The target is a DUF4286 family protein.

Target sequence: MSVAPHLLVVAVQVDPAVEKDWNDWYDKVHLPDIAGCPGFLSGARYQSVDEKGERHYLTVYELSNPDALKTSEFAKLRGWGPFVGKVTYTSRCYSRLTGEKAGS

Starting nanobody, numbered sequentially along the chain: DVQLQESGGGLVQAGGSLRLSCAASGSISSFFEVGWWRQAPGKEREFVARILLGDIIELADSVKGRFTISIDSAENTLALQMNRLKPEDTAVYYCFADLDREYWGQGTQVTVSS

Modelled complex:
Amino acid sequence: MSVAPHLLVVAVQVDPAVEKDWNDWYDKVHLPDIAGCPGFLSGARYQSVDEKGERHYLTVYELSNPDALKTSEFAKLRGWGPFVGKVTYTSRCYSRLTGEKAGS
Amino acid sequence: DVQLQESGGGLVQAGGSLRLSCAASGSISSFFEVGWWRQAPGKEREFVARILLGDIIELADSVKGRFTISIDSAENTLALQMNRLKPEDTAVYYCFADLDREYWGQGTQVTVSS
Repeated sequence: MSVAPHLLVVAVQVDPAVEKDWNDWYDKVHLPDIAGCPGFLSGARYQSVDEKGERHYLTVYELSNPDALKTSEFAKLRGWGPFVGKVTYTSRCYSRLTGEKAGS
Repeated sequence: DVQLQESGGGLVQAGGSLRLSCAASGSISSFFEVGWWRQAPGKEREFVARILLGDIIELADSVKGRFTISIDSAENTLALQMNRLKPEDTAVYYCFADLDREYWGQGTQVTVSS
């Protein structure tokens, strides 16, 4: 198993009023849809709670190439669907500089 | 970062036309999505029209055949041509762009009188 050459990293906070529905949609629909796009190798979601007690979500998609973000498939599936305007997020594509695997 | 500024809103009689414009501080053709959303008083924002990857146009069913969305690359603006306006089109119209985050304009009021 190799370290992915590129990542799409998405950091999110969501309106608490829709958080449960948003997580259900993200896990059951959005994550599988995006991870199935051409050039996407995998996707995983993470969460954290900061010092103010606010919940932060992170999605990391492994990409084979940055052109994965330029397909019509990805363009049609990205975005927040019924939750547009109810999330605060950033995303950024990173290219691998170096890679090491612990215990490998 | 990216700033969006709408113009062209106003009061118009039913059956009339308006053209909305949105100026962007970044290259508008580089966004995954650019588009228009609207919000009537007491309602949620609703999708109106978008352009994906500078090329793929999608319109809400309620505006198909009446509204046209376009990019002017030379002026770096997004436009919404609204024809055969109905009182139901009355709303604040927001320019929207999506690249590394959601960017929203401050909105422009469109009022369609009967």

All structures and binding outcomes here were predicted by a model, and none was measured.

The first design made the mutation Arg101→Tyr in the binder's CDR3, and computed binding went down. The arginine had rested against the target's Thr90, on a strand, whereas with tyrosine the model could not settle on a reliable binding mode. A rigid ring may have fitted that surface less well than a long, flexible side chain. The starting nanobody remained the reference, meaning the best design so far and the parent of the next.

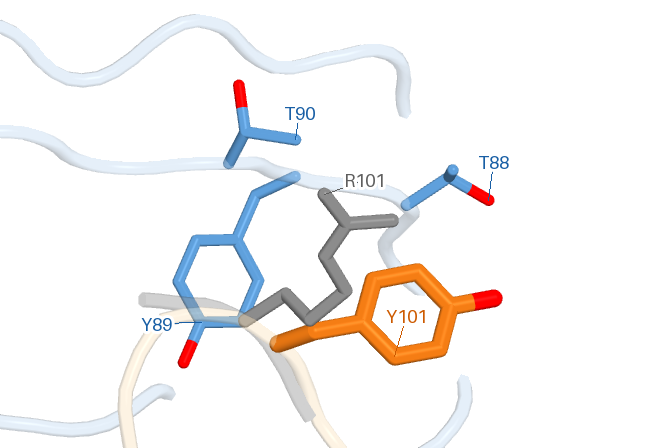
Arg101→Tyr beside target Thr88, Tyr89 and Thr90, with the old side chain in gray, the new one in orange and target residues in blue. Only one of the repeated predictions is pictured each time, with dashes for its possible hydrogen bonds; the discussion ignores those that don't recur across predictions.

Asp100→Leu, one position earlier in CDR3, also lowered computed binding. Both residues made a backbone-to-backbone hydrogen bond with target Ser91, but the leucine side chain found nothing new to touch. Meanwhile, the backbone of binder Leu99 lost its hydrogen bond to target Arg78. The mutation apparently disturbed the loop without adding anything, and it was dropped.

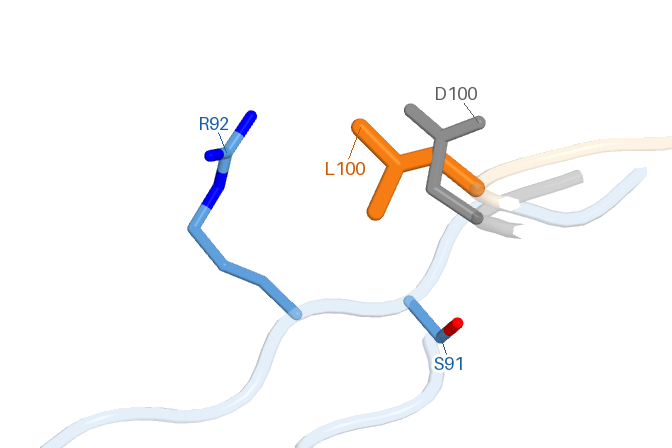
Asp100→Leu next to target Ser91 and Arg92.

With Glu102→Arg in CDR3, computed binding fell below the reference. The glutamate had lain against target Trp80 and Tyr89 and hydrogen-bonded to the backbone of target Gly85. The arginine design had no dependable pose, so its contacts could not be read. Reversing the charge and lengthening the side chain could each have spoiled the fit.

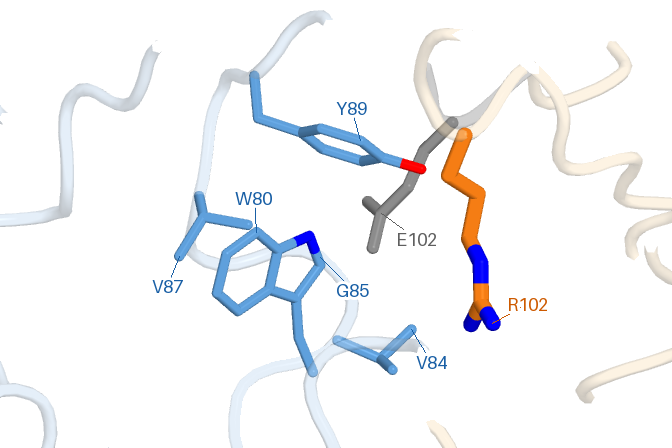
Glu102→Arg overlaid on the earlier design's pose, with target Trp80, Val84, Gly85 and Tyr89.

Leu53→Asp in CDR2 raised computed binding, and this design became the reference. Leucine had packed against Ala75 on a target helix, which aspartate only grazed. Farther away, binder Asp98 gained packing against target Tyr89 and binder Glu102 against target Val84, while binder Leu99 lost its backbone hydrogen bond to target Arg78. Since the aspartate itself did so little, the benefit may have come from a small shift in how the nanobody sat.

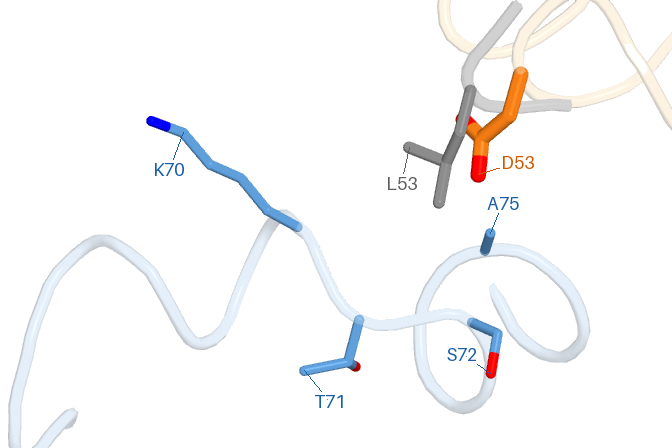
Leu53→Asp near target Lys70, Thr71, Ser72 and Ala75.

Phe96→Tyr, at the base of CDR3, sent computed binding far down. The phenylalanine had made a nonpolar contact with Val84 in a target loop, and with tyrosine the complex could no longer be placed with confidence. The two residues differ by just a hydroxyl group, which suggests that this spot had little tolerance for added bulk or polarity. The binder kept Phe96.

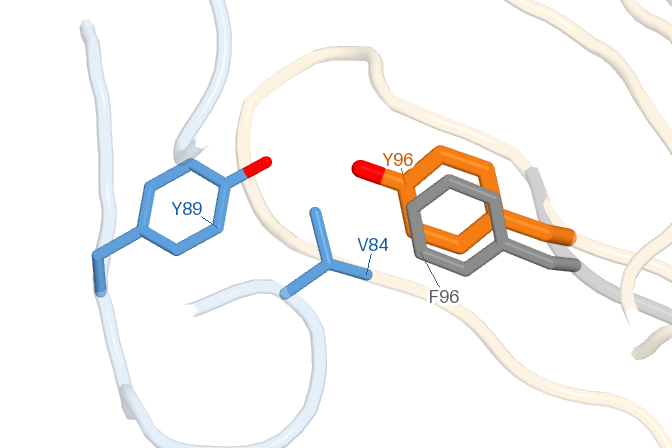
Phe96→Tyr with target Val84 and Tyr89.

The CDR3 mutation Asp100→Trp brought computed binding up. Tryptophan preserved the backbone pairing that aspartate had made with target Ser91 and added a further backbone hydrogen bond to that residue. It also packed against target Leu8, Leu69, Ser91, Arg92 and Cys93. The broad indole ring probably covered a partly hydrophobic patch, where strand and helix residues meet, that neither aspartate nor leucine could fill. Although binder Glu102 lost its contact with target Val84, this design became the reference, carrying Leu53→Asp + Asp100→Trp.

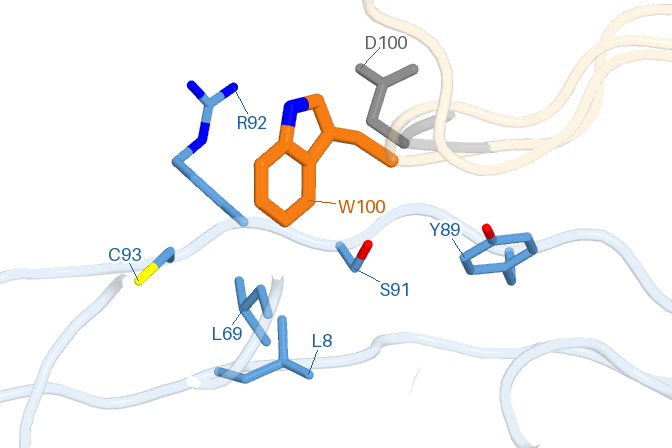
Asp100→Trp among target Leu8, Leu69, Ser91, Arg92 and Cys93.

After Leu52→Asp in CDR2, computed binding dropped steeply. Leucine had leaned on Ala75 and Lys76 of the target helix, while the aspartate design gave no trustworthy arrangement of the two chains. A nearby lysine can make an acid look attractive, but much of a lysine side chain is hydrocarbon. Together with the alanine, it likely offered a surface better suited to leucine, which stayed.

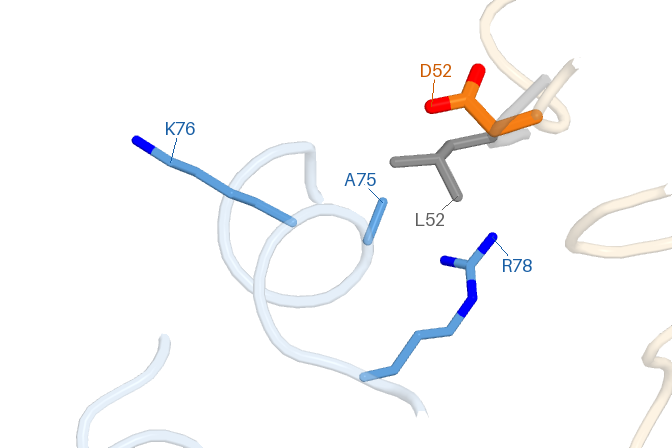
Leu52→Asp beside target Ala75, Lys76 and Arg78.

Phe32→Trp in CDR1 increased computed binding and was carried forward. In the reference, phenylalanine had packed only against target Arg78, whereas tryptophan reached target Phe74 as well. Aromatic rings pair well with both arginine and other rings, so the larger one plausibly served both neighbors. That seems to have outweighed the loss of the hydrogen bond between binder Glu102 and the backbone of target Gly85.

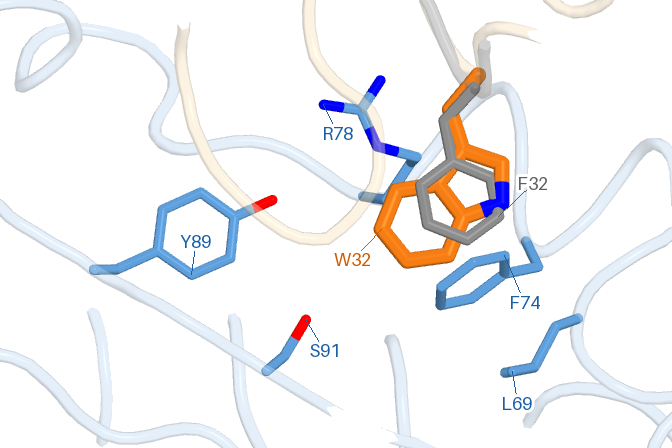
Phe32→Trp with target Leu69, Phe74, Arg78, Tyr89 and Ser91.

Phe96→Trp caused a large fall in computed binding against this new reference. Despite its size, tryptophan hardly met target Val84, where phenylalanine had packed properly. Packing also disappeared between binder Trp32 and target Phe74, binder Ile56 and target Lys76, and binder Asp98 and target Arg78. Taken with the tyrosine result, this suggests that enlarging the ring at position 96 unsettled the wider interface.

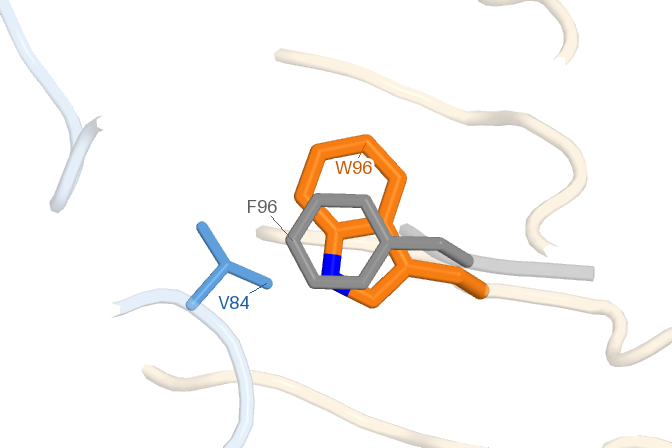
Phe96→Trp next to target Val84.

Glu102→Trp likewise drove computed binding far down. By this stage the glutamate's one remaining contact was its packing against target Tyr89, yet replacing it left the model unsure how the proteins met. Arginine and tryptophan are both larger than glutamate and both remove its negative charge, so either size or charge could have been responsible. The reference was unchanged.

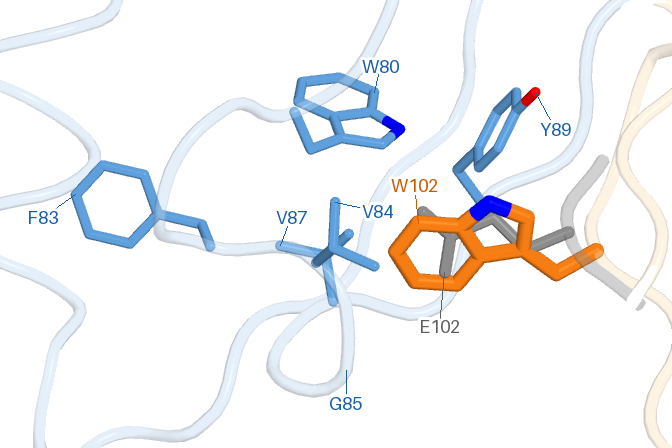
Glu102→Trp near target Trp80, Phe83, Val84, Gly85, Val87 and Tyr89.

Asp53→Leu restored the original CDR2 residue, and computed binding went up. Aspartate had only brushed target Lys70, Thr71 and Ala75. Leucine packed against that alanine again, and binder Trp32 gained a hydrogen bond to the backbone of target Leu69. The opposite mutation had helped earlier, but that was before either new tryptophan was present. The contacts do not fully explain the reversal, though the preference at position 53 may have depended on the rest of the binder. The new reference carried just Phe32→Trp + Asp100→Trp.

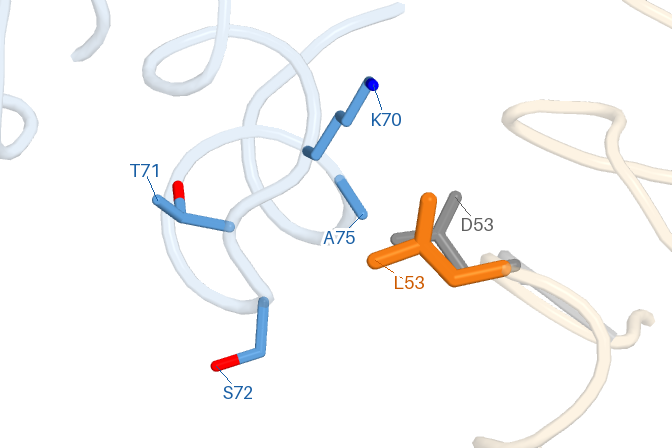
Asp53→Leu alongside target Lys70, Thr71, Ser72 and Ala75.

With Glu33→Leu in CDR1, computed binding fell sharply. Glutamate had formed a salt bridge with target Arg78, and leucine could only lie against that residue. Binder Asp98 also stopped packing against target Arg78 and Tyr89, and binder Ile56 came away from target Lys76. The backbone hydrogen bond from binder Leu99 to target Arg78 returned, but it was apparently a poor substitute for the charge pair, and the glutamate was kept.

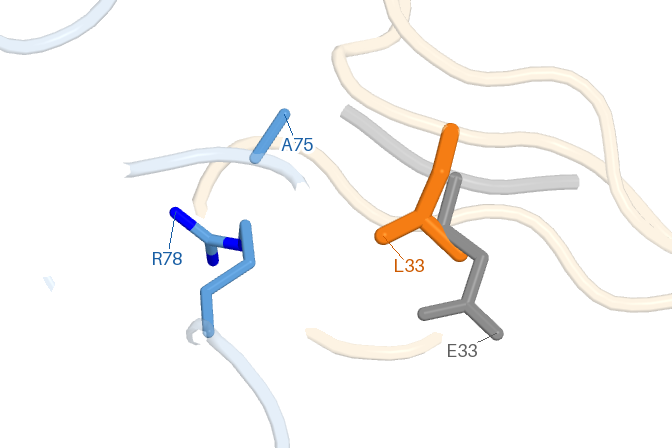
Glu33→Leu with target Ala75 and Arg78.

Leu52→Tyr took computed binding down. Like leucine, tyrosine packed against target Ala75 and Lys76, and binder Leu53 even gained a contact with target Ser72. However, binder Trp32 lost its hydrogen bond to target Leu69, and binder Ile56 lost its packing against target Lys76. The bigger ring may have held its own place at its neighbors' expense, so the reference stood.

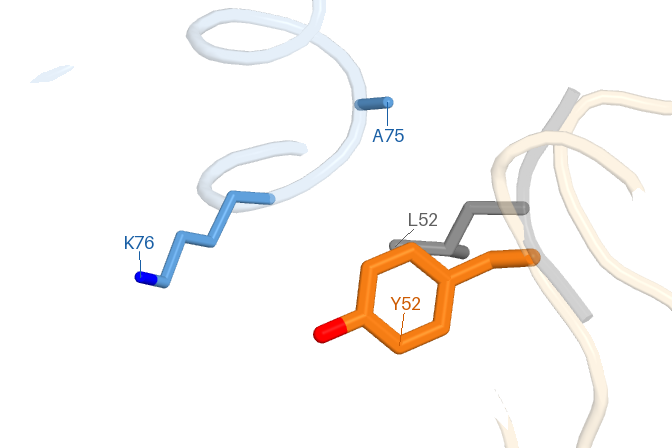
Leu52→Tyr beside target Ala75 and Lys76.

The CDR3 mutation Asp98→Val cut computed binding by a large margin. Aspartate had made a salt bridge with target Arg78 and a hydrogen bond with target Tyr89 while packing against both. Valine, similar in size but nonpolar, retained only the packing against the arginine. Binder Trp32 also lost its contact with that arginine and its hydrogen bond to target Leu69, which suggests that the carboxylate had helped organize this whole region.

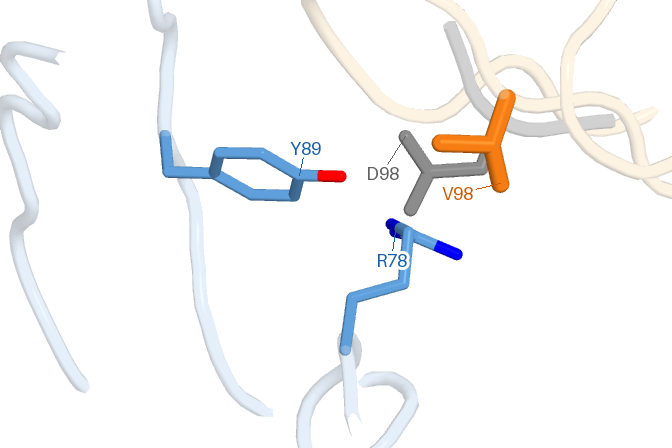
Asp98→Val with target Arg78 and Tyr89.

Asp98→Ser, made from the same reference, also lowered computed binding greatly. Serine hydrogen-bonded to target Arg78, but it reproduced neither the salt bridge nor the aspartate's contacts with target Tyr89. Binder Glu33 lost its own salt bridge to the arginine and binder Arg101 left target Thr90, although binder Leu99 regained its backbone hydrogen bond. Polarity alone therefore seemed insufficient at position 98, and the charged aspartate stayed.

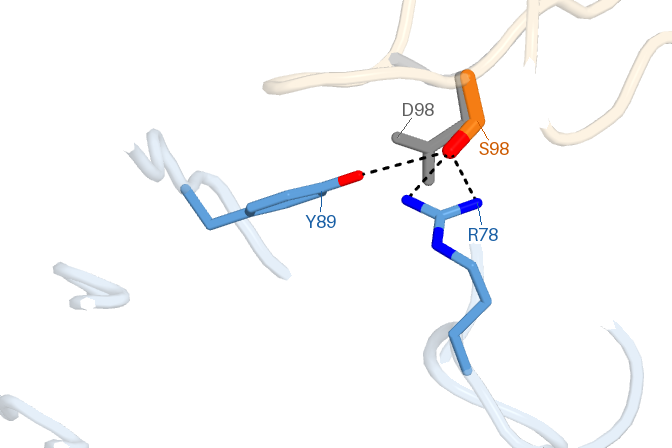
Asp98→Ser next to target Arg78 and Tyr89.

Following Leu52→Gln, computed binding went down. Glutamine packed against target Ala75 and added a hydrogen bond to its backbone, but it lacked leucine's contact with target Lys76, and binder Ile56 lost that lysine too. The new hydrogen bond apparently did not repay the lost packing. Leucine remained in the reference, having outperformed an acid, an aromatic and an amide.

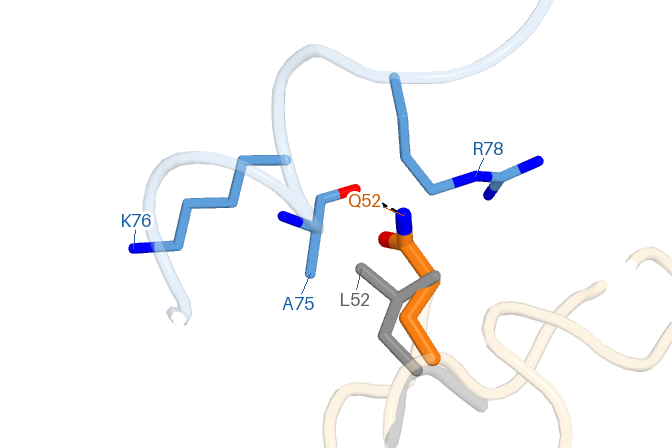
Leu52→Gln near target Ala75, Lys76 and Arg78.

Trp32→Ser in CDR1 produced a steep drop in computed binding. Tryptophan had packed against target Leu69, Phe74 and Arg78 and hydrogen-bonded to the leucine's backbone, while serine touched only the arginine. Binder Glu33 lost its salt bridge, and binder Asp98 lost its packing against target Arg78 and Tyr89, even as the backbone hydrogen bond from binder Leu99 reappeared. The large ring probably helped position the arginine for the binder's two acids, and it was retained.

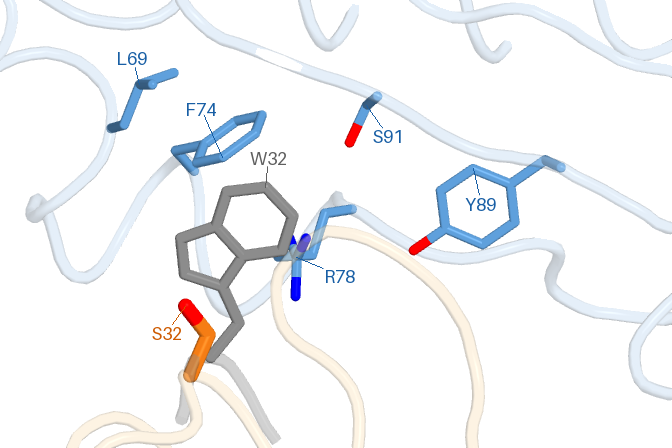
Trp32→Ser among target Leu69, Phe74, Arg78, Tyr89 and Ser91.

Trp32→Asp put computed binding far below the reference as well. Aspartate formed salt bridges with target Lys70 and Arg78 and packed against the lysine, but it gave up the tryptophan's contacts with target Leu69 and Phe74. Binder Glu33, Asp98 and Leu99 changed just as they had with serine. That shared pattern points to the missing ring as the main problem, one that new salt bridges did not offset.

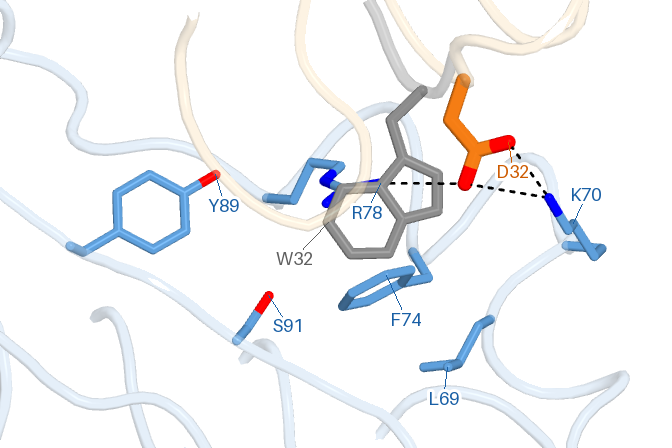
Trp32→Asp with target Leu69, Lys70, Phe74 and Arg78.

The best design overall was the one obtained by restoring Leu53, which differed from the starting nanobody by Phe32→Trp + Asp100→Trp. Its computed binding was far higher than at the start, and its interface was predicted with confidence.

Final sequence: DVQLQESGGGLVQAGGSLRLSCAASGSISSFWEVGWWRQAPGKEREFVARILLGDIIELADSVKGRFTISIDSAENTLALQMNRLKPEDTAVYYCFADLWREYWGQGTQVTVSS

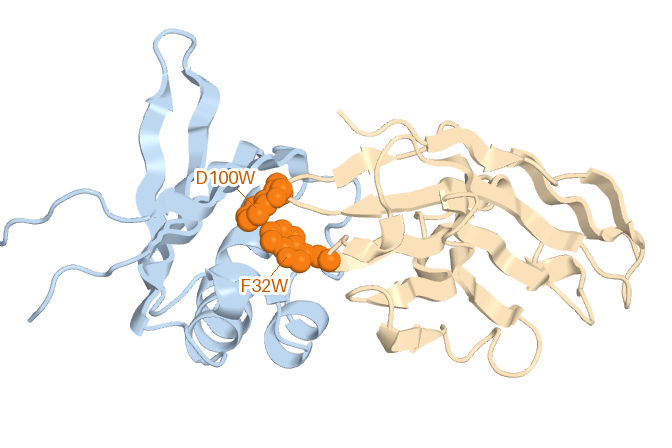
The whole final complex, with the target in pale blue, the binder in pale orange and the side chains of Phe32→Trp + Asp100→Trp as orange spheres.

For this target, the predictions favored a binder that surrounds target Arg78 with two acids and a large aromatic ring. Binder Glu33 and Asp98 supplied the salt bridges, with Asp98 also engaging target Tyr89, while binder Trp32 spanned the arginine and target Leu69 and Phe74. They also favored tryptophan at binder position 100, pairing through its backbone with target Ser91 and covering the patch around target Leu8, Leu69 and Cys93. Along the target helix at Ala75 and Lys76, the preferred arrangement used medium-sized aliphatic side chains, binder Leu52 and Ile56, while the choice at position 53 varied with context.

Framework residues contributed contacts too, though they were never varied: binder Trp37 and Trp104 lay against target Val84, and binder Glu44 paired with target Lys86. The predictions argued against enlarging binder Phe96, putting tyrosine at 101 or a bulky residue at 102, making 52 polar or aromatic, removing the charge at 33 or 98, and shrinking 32, even where the replacement offered a new hydrogen bond or salt bridge.